Target, small ribosomal subunit protein uS9 from the Parcubacteria group: MQQKSKEETYYKGLGRRKEATARVRLFEDDGSSHTFIINDEHTLEEYFPTEFFQTVAREALELEDLPLETNFTVSVHLSGSGFAGQAEAMRLGIARALVEFDKEYRKPLKQVGYLRRDPRAKERKKPGKKKARKSSQWSKR

Starting binder, a 115-residue nanobody: EVQLVESGGGLVQAGESLRLSCAASGSITVIKAAGWYRQPPGKQREGVAAIVGSGATKYAESVKGRFAISKANAKNTVYLQMNSLRPEDTAVYYCKVFHDLHAYWGQGTQVTVSS

Structure prediction before any mutation:
């Protein structure tokens, strides 16, 4: 009898910042610290060239107001340009995955700004979306 | 479909060595990130060693200097070399492979170290 390998469950989150995308999956791990796997190829320290970017990428896991009671193996597929954008996309992706893990993380993460999406700073006027009373255009969507 | 086949376990005396193998097949054509975990009798499963595609490694403190994780891409296999084995290394050993944001477990292989 041939047996299939078991797939481990996970919590997922997608983060985007500028042109960078981070597809994050969190696997619960009772180790002594979080483990990071970037693009299956690199550790966090190998991938990001400075400690600043490394810190930004992981800081959603380091909330003081609601410390995690478990550690994760964090698997991330990063794409797009720019280490700064990638680190911020990863932070958002991790934050979203944490909310999937436990909804109680939403408020603390939102308070520190880690759930903030890429704002419309690109300033593209999207068809059919208005801020004012022409928001009756909601029915056009 | 993913299959992981573990081998190399068995009964050895303290101070001896064993080499565990975990061969991947099916949709995993190249192992990049992988690890070894163990579950001692009556205890929770714990991490032992991990490797990523670059070859960078990480070890539990209890096995540093005695165990070595490696992989052979041509054989699509990850290994755990276990030297200077102690009775407290007795456990079921599992490989875990990460592939395309998924993680898969092997079935486990028993390692028993007698004094």
């Amino acid at each position: 009898m041939q047996q299939k390998s078991k797939e481990e469950t996970y919590y997922k989150g997608l983060g985007r910042r500028k042109e960078a995308t981070a597809r994050v999956r969190l696997f619960e791990d009772d180790g002594s610290s979080h483990t990071f796997i970037i693009n299956d190829e690199h550790t966090l320290e190998e991938y990001f060239p400075t400690e600043f970017f490394q810190t930004v990428a992981r800081e959603a896991l380091e909330l003081e107001d609601l410390p995690l009671e478990t550690n994760f193996t964090v698997s991330v597929h990063l794409s797009g340009s720019g280490f700064a954008g990638q680190a911020e996309a990863m932070r958002l992706g991790i934050a979203r995955a944490l909310v999937e893990f436990d909804k109680e993380y939403r408020k603390p993460l939102k308070q520190v700004g880690y759930l903030r999406r890429d704002p419309r700073a690109k300033e593209r006027k999207k068809p059919g979306k208005k801020k004012a009373r022409k928001s009756s255009q909601w029915s056009k969507r | 479909e993913v299959q992981l086949v573990e081998s190399g376990g068995g009964l050895v005396q303290a101070g001896e060595s064993l080499r565990l193998s975990c061969a991947a097949s099916g949709s995993i054509t190249v192992i990049k990130a992988a690890g070894w975990y163990r579950q001692p009798p009556g205890k929770q499963r714990e991490g032992v060693a991990a490797i990523v595609g670059s070859g960078a490694t990480k070890y539990a403190e209890s096995v540093k200097g005695r165990f070595a994780i490696s992989k052979a891409n041509a054989k699509n296999t990850v290994y755990l070399q276990m030297n200077s084995l102690r009775p407290e290394d007795t456990a079921v050993y599992y490989c875990k492979v990460f592939h395309d944001l998924h993680a898969y477990w092997g079935q486990g292989t028993q390692v028993t170290v007698s004094s």

The site spans the target's N-terminal tail, a strand surface bearing R25, F27, I37 and T73, and an acidic stretch from D40 to E46. The binder's framework and CDR3 follow the tail, CDR3 also covers the strands, and CDR1 and CDR2 face the acidic stretch.

All structures and outcomes here are model predictions, not experimental results. Numbering is sequential along each chain rather than by antibody convention. Each design mutates the binder and is compared with the template, the best design so far.

## Design 1: positions 52, 56 and 101

The mutations are V52->W and A56->K in CDR2 and L101->M in CDR3. V52 rests against target I37, E41 and H42, A56 grazes target T43 and E46, and L101 lies across target R23, R25 and S75 to H77.

The predicted effect on binding is favorable, and this design becomes the template. W52 extends to target T35 and T43 and hydrogen-bonds to the F36 backbone, K56 settles against target T43 and E46, and M101 keeps most of leucine's contacts. Wider coverage and a positive charge near acidic residues may both help, though the credit cannot be divided.

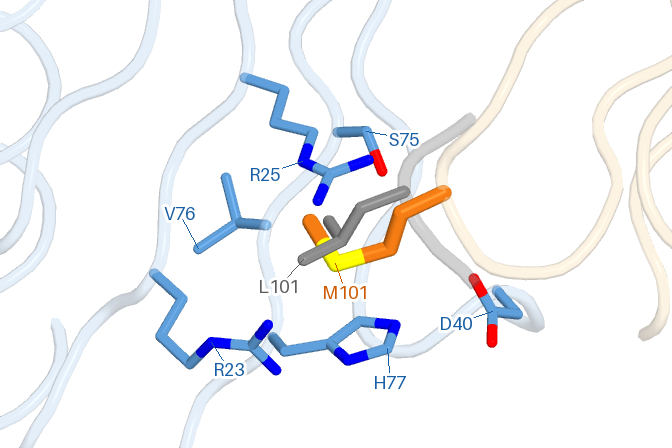
L101->M beside target R23, R25 and H77, with the old side chain gray, the new one orange and target residues blue. Throughout, dashed lines are the polar contacts of just the one model drawn; a bond that most other predictions lack is treated as absent in the text.

## Design 2: positions 32, 52 and 54

K32->T in CDR1 accompanies W52->R and S54->H. K32 forms a salt bridge with target E41, W52 covers the surface around target I37, and S54 hydrogen-bonds to target E46 and the E41 backbone.

Together they appear to compromise predicted binding severely. The model cannot place the binder reliably, so no new contacts can be read. Giving up a charge pair, an aromatic ring and a small hydroxyl side chain at once may simply remove too much.

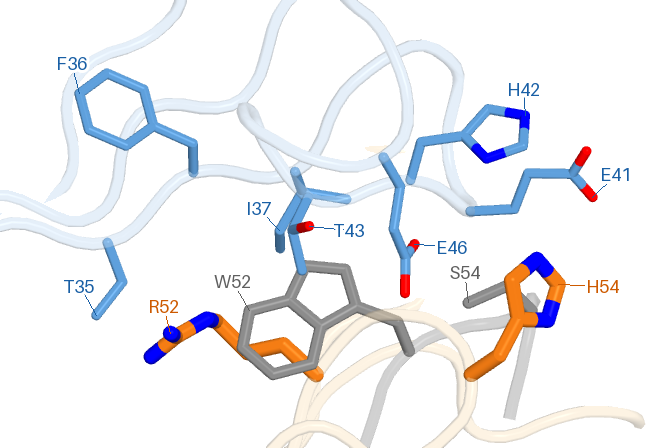
W52->R and S54->H among target I37, E41, H42 and E46.

## Design 3: positions 54, 101 and 104

This design combines S54->I, M101->V and Y104->R. S54 bonds to target E41 and E46, M101 stretches between target R23 and H77, and Y104 leans on target E7.

So edited, the binder is expected to bind much less strongly, and its placement is uncertain. Isoleucine lacks serine's hydroxyl and valine lacks methionine's reach, but any of the mutations could be responsible.

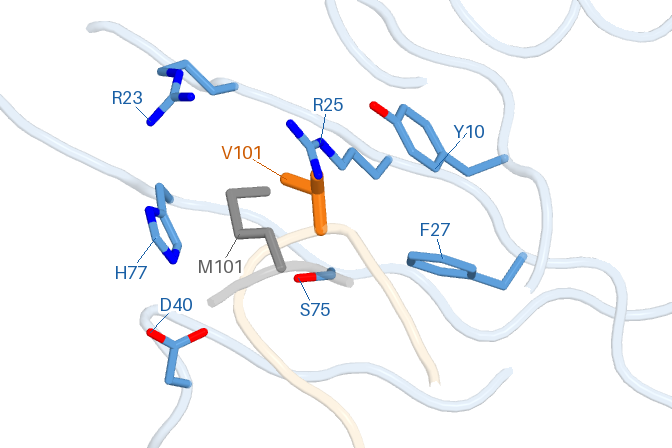
M101->V near target R23, R25 and H77, with the variant overlaid on the template's pose.

## Design 4: position 103

A103->F enlarges a CDR3 residue that touches target F27 and shares a backbone hydrogen bond with target E8.

The modelled effect on binding is detrimental. The ring reaches target I37 and T73, but the backbone bond to E8 disappears, as does that between binder V2 and target S5. The added bulk probably disturbs the pairing with the tail.

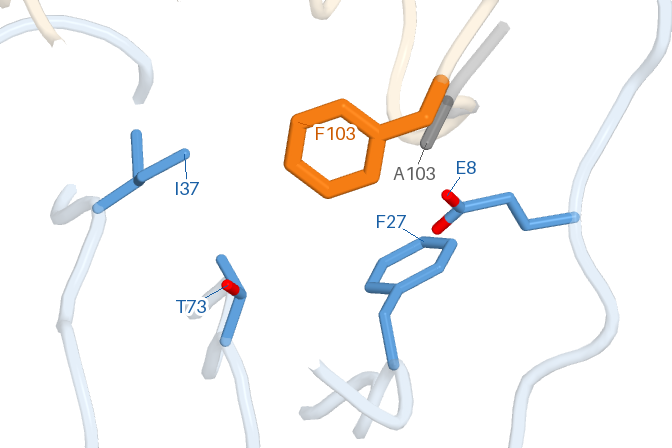
A103->F with target E8, F27, I37 and T73.

## Design 5: position 102

H102->Q replaces a CDR3 histidine that touches and hydrogen-bonds to target E7.

The mutation appears to boost predicted binding and joins the template. Q102 loses that hydrogen bond but contacts both E7 and Y10 of the target, while binder A103 closes against target E8. A flexible amide may fit along the tail more easily than a rigid ring.

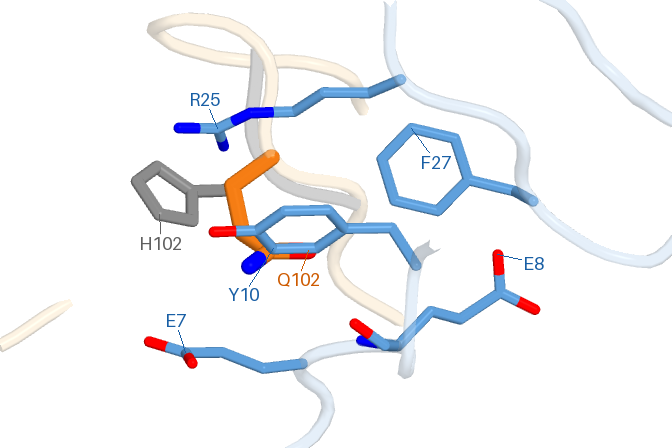
H102->Q near target E7, E8 and Y10.

## Design 6: positions 52 and 103

W52->F is paired with A103->K. W52 spans target T35 to T43 and bonds to the F36 backbone, while A103 sits against target E8 and F27.

With these mutations, the binder should bind far less strongly according to the model, which finds no dependable arrangement for the complex. Phenylalanine lacks the indole's hydrogen-bond donor, and lysine brings length and charge into what seems a tight space. Either could account for the loss.

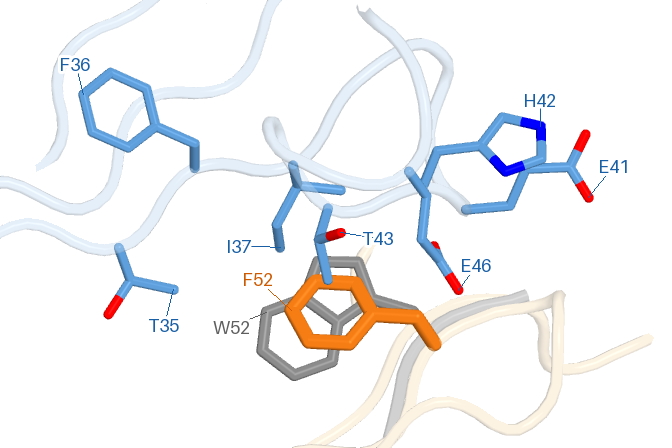
W52->F beside target T35, F36, I37 and H42.

## Design 7: positions 98 and 100

F98->V and D100->E both fall in CDR3. F98 contacts target F27, I37 and T73, whereas D100 only brushes target R25.

The computed effect on binding is favorable, and both mutations are carried forward. V98 retains only target I37, and E100 remains peripheral. Elsewhere, binder K58 gains a salt bridge to target E45, and binder K96 trades its bridge to target E8 for a hydrogen bond to T73. Removing the ring may let the loop settle, but the contacts give no clear explanation.

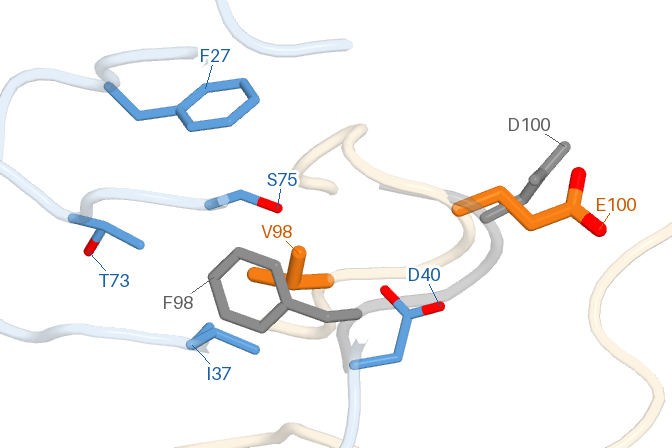
F98->V and D100->E with target F27, I37, D40 and T73.

## Design 8: position 104

Y104->W alters the end of CDR3, where tyrosine lies against target S5 and E7.

The mutation appears neutral for predicted binding, and the template keeps Y104. Tryptophan touches the same residues, suggesting that the larger ring finds nothing more to use.

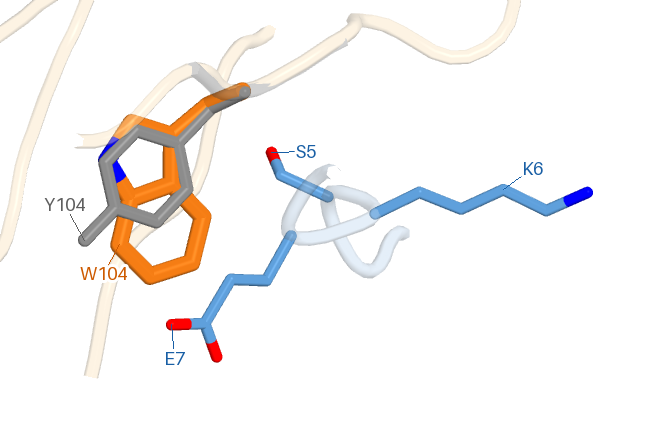
Y104->W alongside target S5, K6 and E7.

## Design 9: positions 53 and 98

The mutations are G53->S and V98->I. The G53 backbone hydrogen-bonds to that of target E41, and V98 touches target I37.

This binder is predicted to bind much less strongly. I98 still meets target I37, but S53 loses the backbone bond, and target E41 also loses its salt bridge to binder K32 and its contact with W52. That cluster suggests the CDR2 turn needs glycine, although isoleucine may contribute.

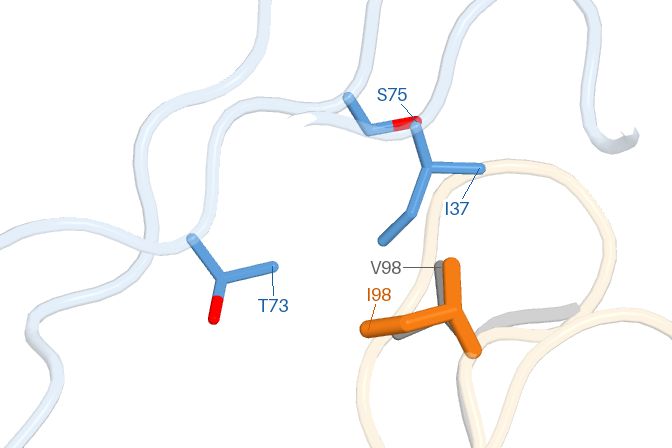
V98->I near target I37, T73 and S75.

## Design 10: positions 33, 54 and 56

A33->R in CDR1 comes with S54->Y and K56->N. A33 touches target I37, S54 bonds to target E41 and E46, and K56 lies along target T43 and E46.

The predicted effect on binding is strongly detrimental, and no trustworthy complex emerges. Arginine and tyrosine may crowd places held by small residues, while asparagine removes a charge suited to the acidic surface.

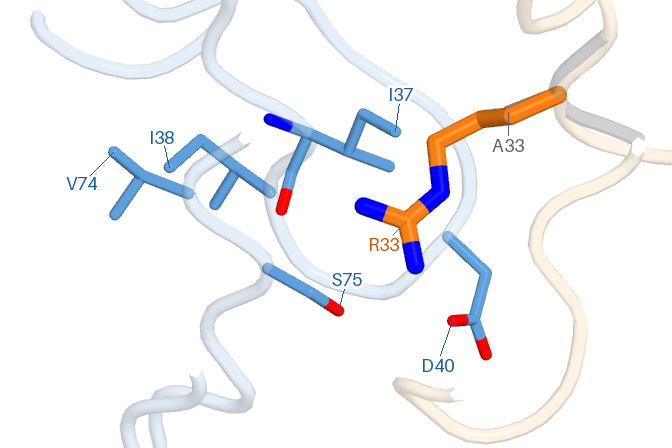
A33->R near target I37, I38 and D40, with the variant overlaid on the template's pose.

## Design 11: positions 54, 98 and 104

S54->A, V98->T and Y104->F each remove or add a hydroxyl. S54 bonds to target E41 and E46, V98 meets target I37, and Y104 touches target S5 and E7.

The combination appears to compromise modelled binding greatly. A54 keeps its backbone bonding to target E41 but loses E46, T98 makes only faint contact, and F104 loses target S5. Small polarity changes seem to matter here, though their separate costs are unknown.

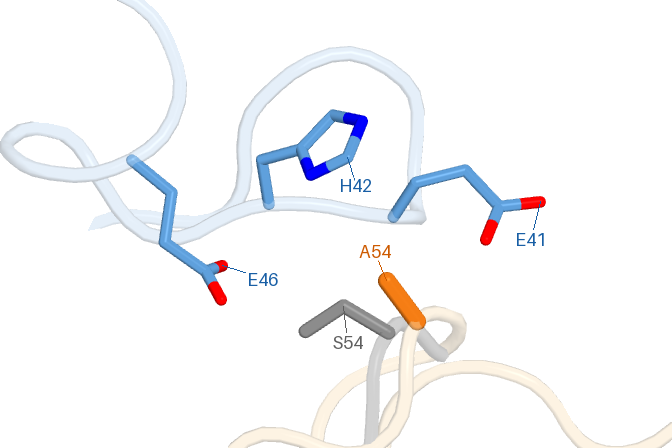
S54->A with target E41, H42 and E46.

## Design 12: position 32

K32->T is now made alone. The lysine lies against target D40 and E41 and forms a salt bridge with the latter.

With threonine, the binder is expected to bind less strongly. T32 still touches target D40 but no longer E41, so the lost charge pair is the likely cause. The decline is milder than in design 2, suggesting that the other mutations there added to the damage.

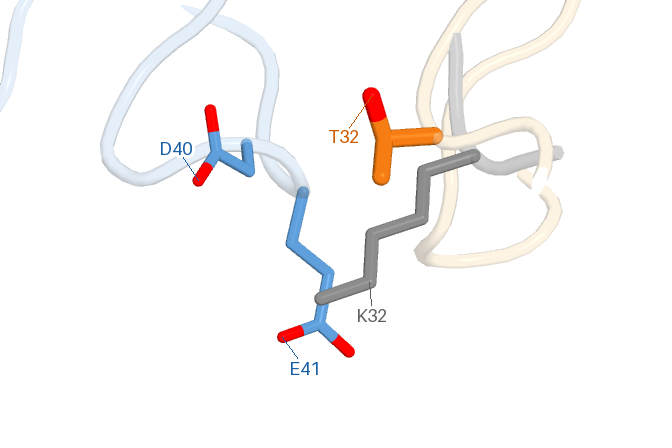
K32->T opposite target D40 and E41.

## Design 13: position 103

A103->T introduces a branched, polar side chain where alanine touches target E8 and F27 and bonds to the E8 backbone.

The computed effect on binding is highly detrimental. T103 keeps the backbone bond and adds another hydrogen bond to target E8, so the contacts do not explain the size of the loss. Branching near the backbone, or a partly buried hydroxyl, may be costly.

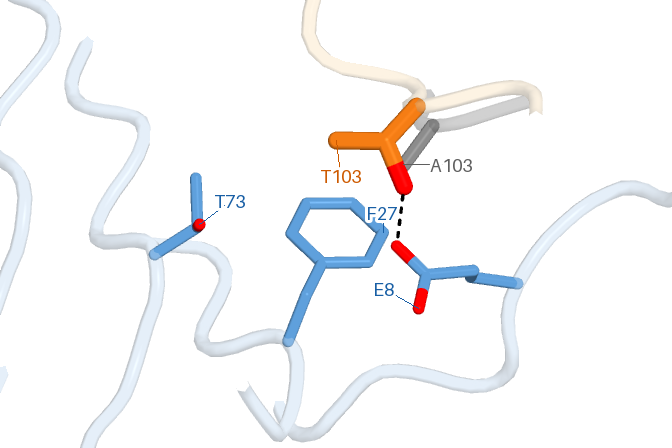
T103 replacing alanine (A103->T) near target E8, F27 and T73.

## Design 14: position 103

A103->L places a larger aliphatic group at the same contact with target E8 and F27.

Leucine appears to compromise predicted binding, though less than threonine. It preserves alanine's contacts and adds target T73. Since every replacement tried fares worse, the space probably suits a methyl group, with polar side chains perhaps least welcome.

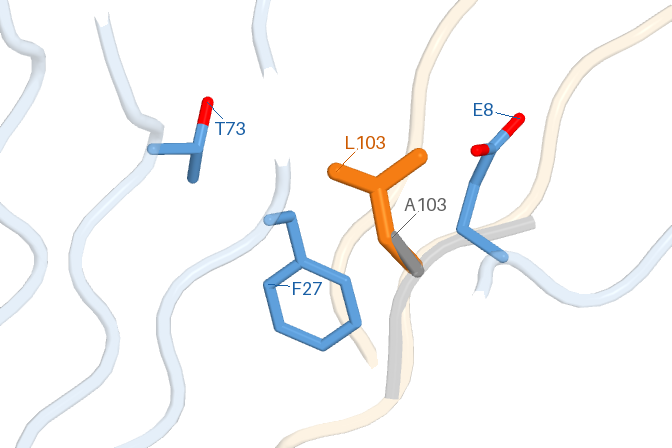
A103->L among target E8, F27 and T73.

## Design 15: positions 101 and 102

M101->L and Q102->H restore the starting residues. M101 covers target R23 to R25 and S75 to H77. In this template, Q102 touches target E7, Y10 and F27 and bonds to the E8 backbone.

With both reversions, the binder is predicted to bind far less strongly. L101 loses target V24, while H102 hydrogen-bonds to target E7 and R25 but leaves Y10, F27 and the E8 backbone. This agrees with design 5 on glutamine's value, and methionine may matter too.

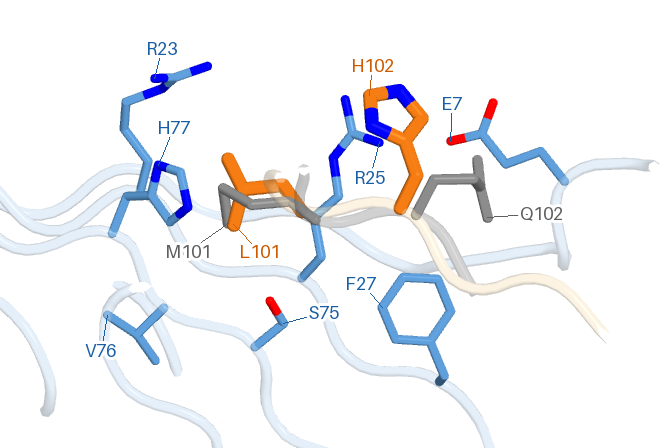
M101->L and Q102->H with target E7, R23, R25 and H77.

## The resulting binder

Design 7 is the best overall, carrying V52->W, A56->K, F98->V, D100->E, L101->M and H102->Q. It is predicted to bind far better than the starting binder, with a confidently modelled interface.

Its sequence: EVQLVESGGGLVQAGESLRLSCAASGSITVIKAAGWYRQPPGKQREGVAAIWGSGKTKYAESVKGRFAISKANAKNTVYLQMNSLRPEDTAVYYCKVVHEMQAYWGQGTQVTVSS

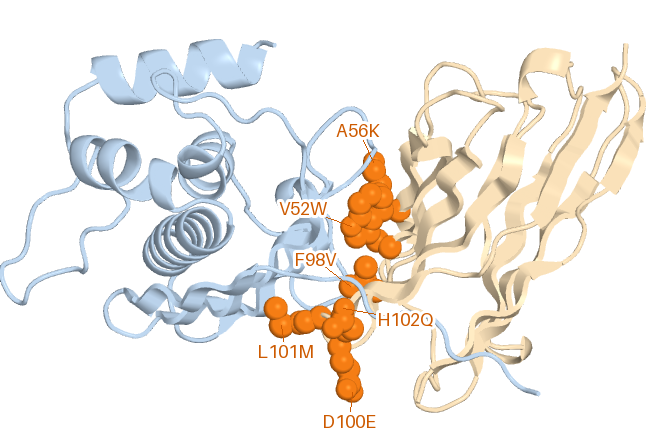
The whole complex, with the target pale blue, the binder pale orange and side chains differing from the start as orange spheres.

## What the target asks of a binder

At the target's acidic stretch, the predictions favor binder K32 opposite E41 and a compact G53 and S54 turn that bonds to E41 and E46, with K56 and K58 nearby. On the strands, they favor a broad tryptophan at binder position 52, small nonpolar residues at 33 and 98 against target I37, and a long, flexible methionine at 101. Along the tail, they favor binder Q102 and A103, with either tyrosine or tryptophan at 104.

The evidence is firmest for positions 32, 102, 103 and 104, which are tested alone, while the other preferences are inferred from combinations or contacts. The predictions argue against enlarging A103, removing the charge at 32, or disturbing the CDR2 turn. Extra contacts do not by themselves improve predicted binding, and fit and backbone pairing seem to count for more.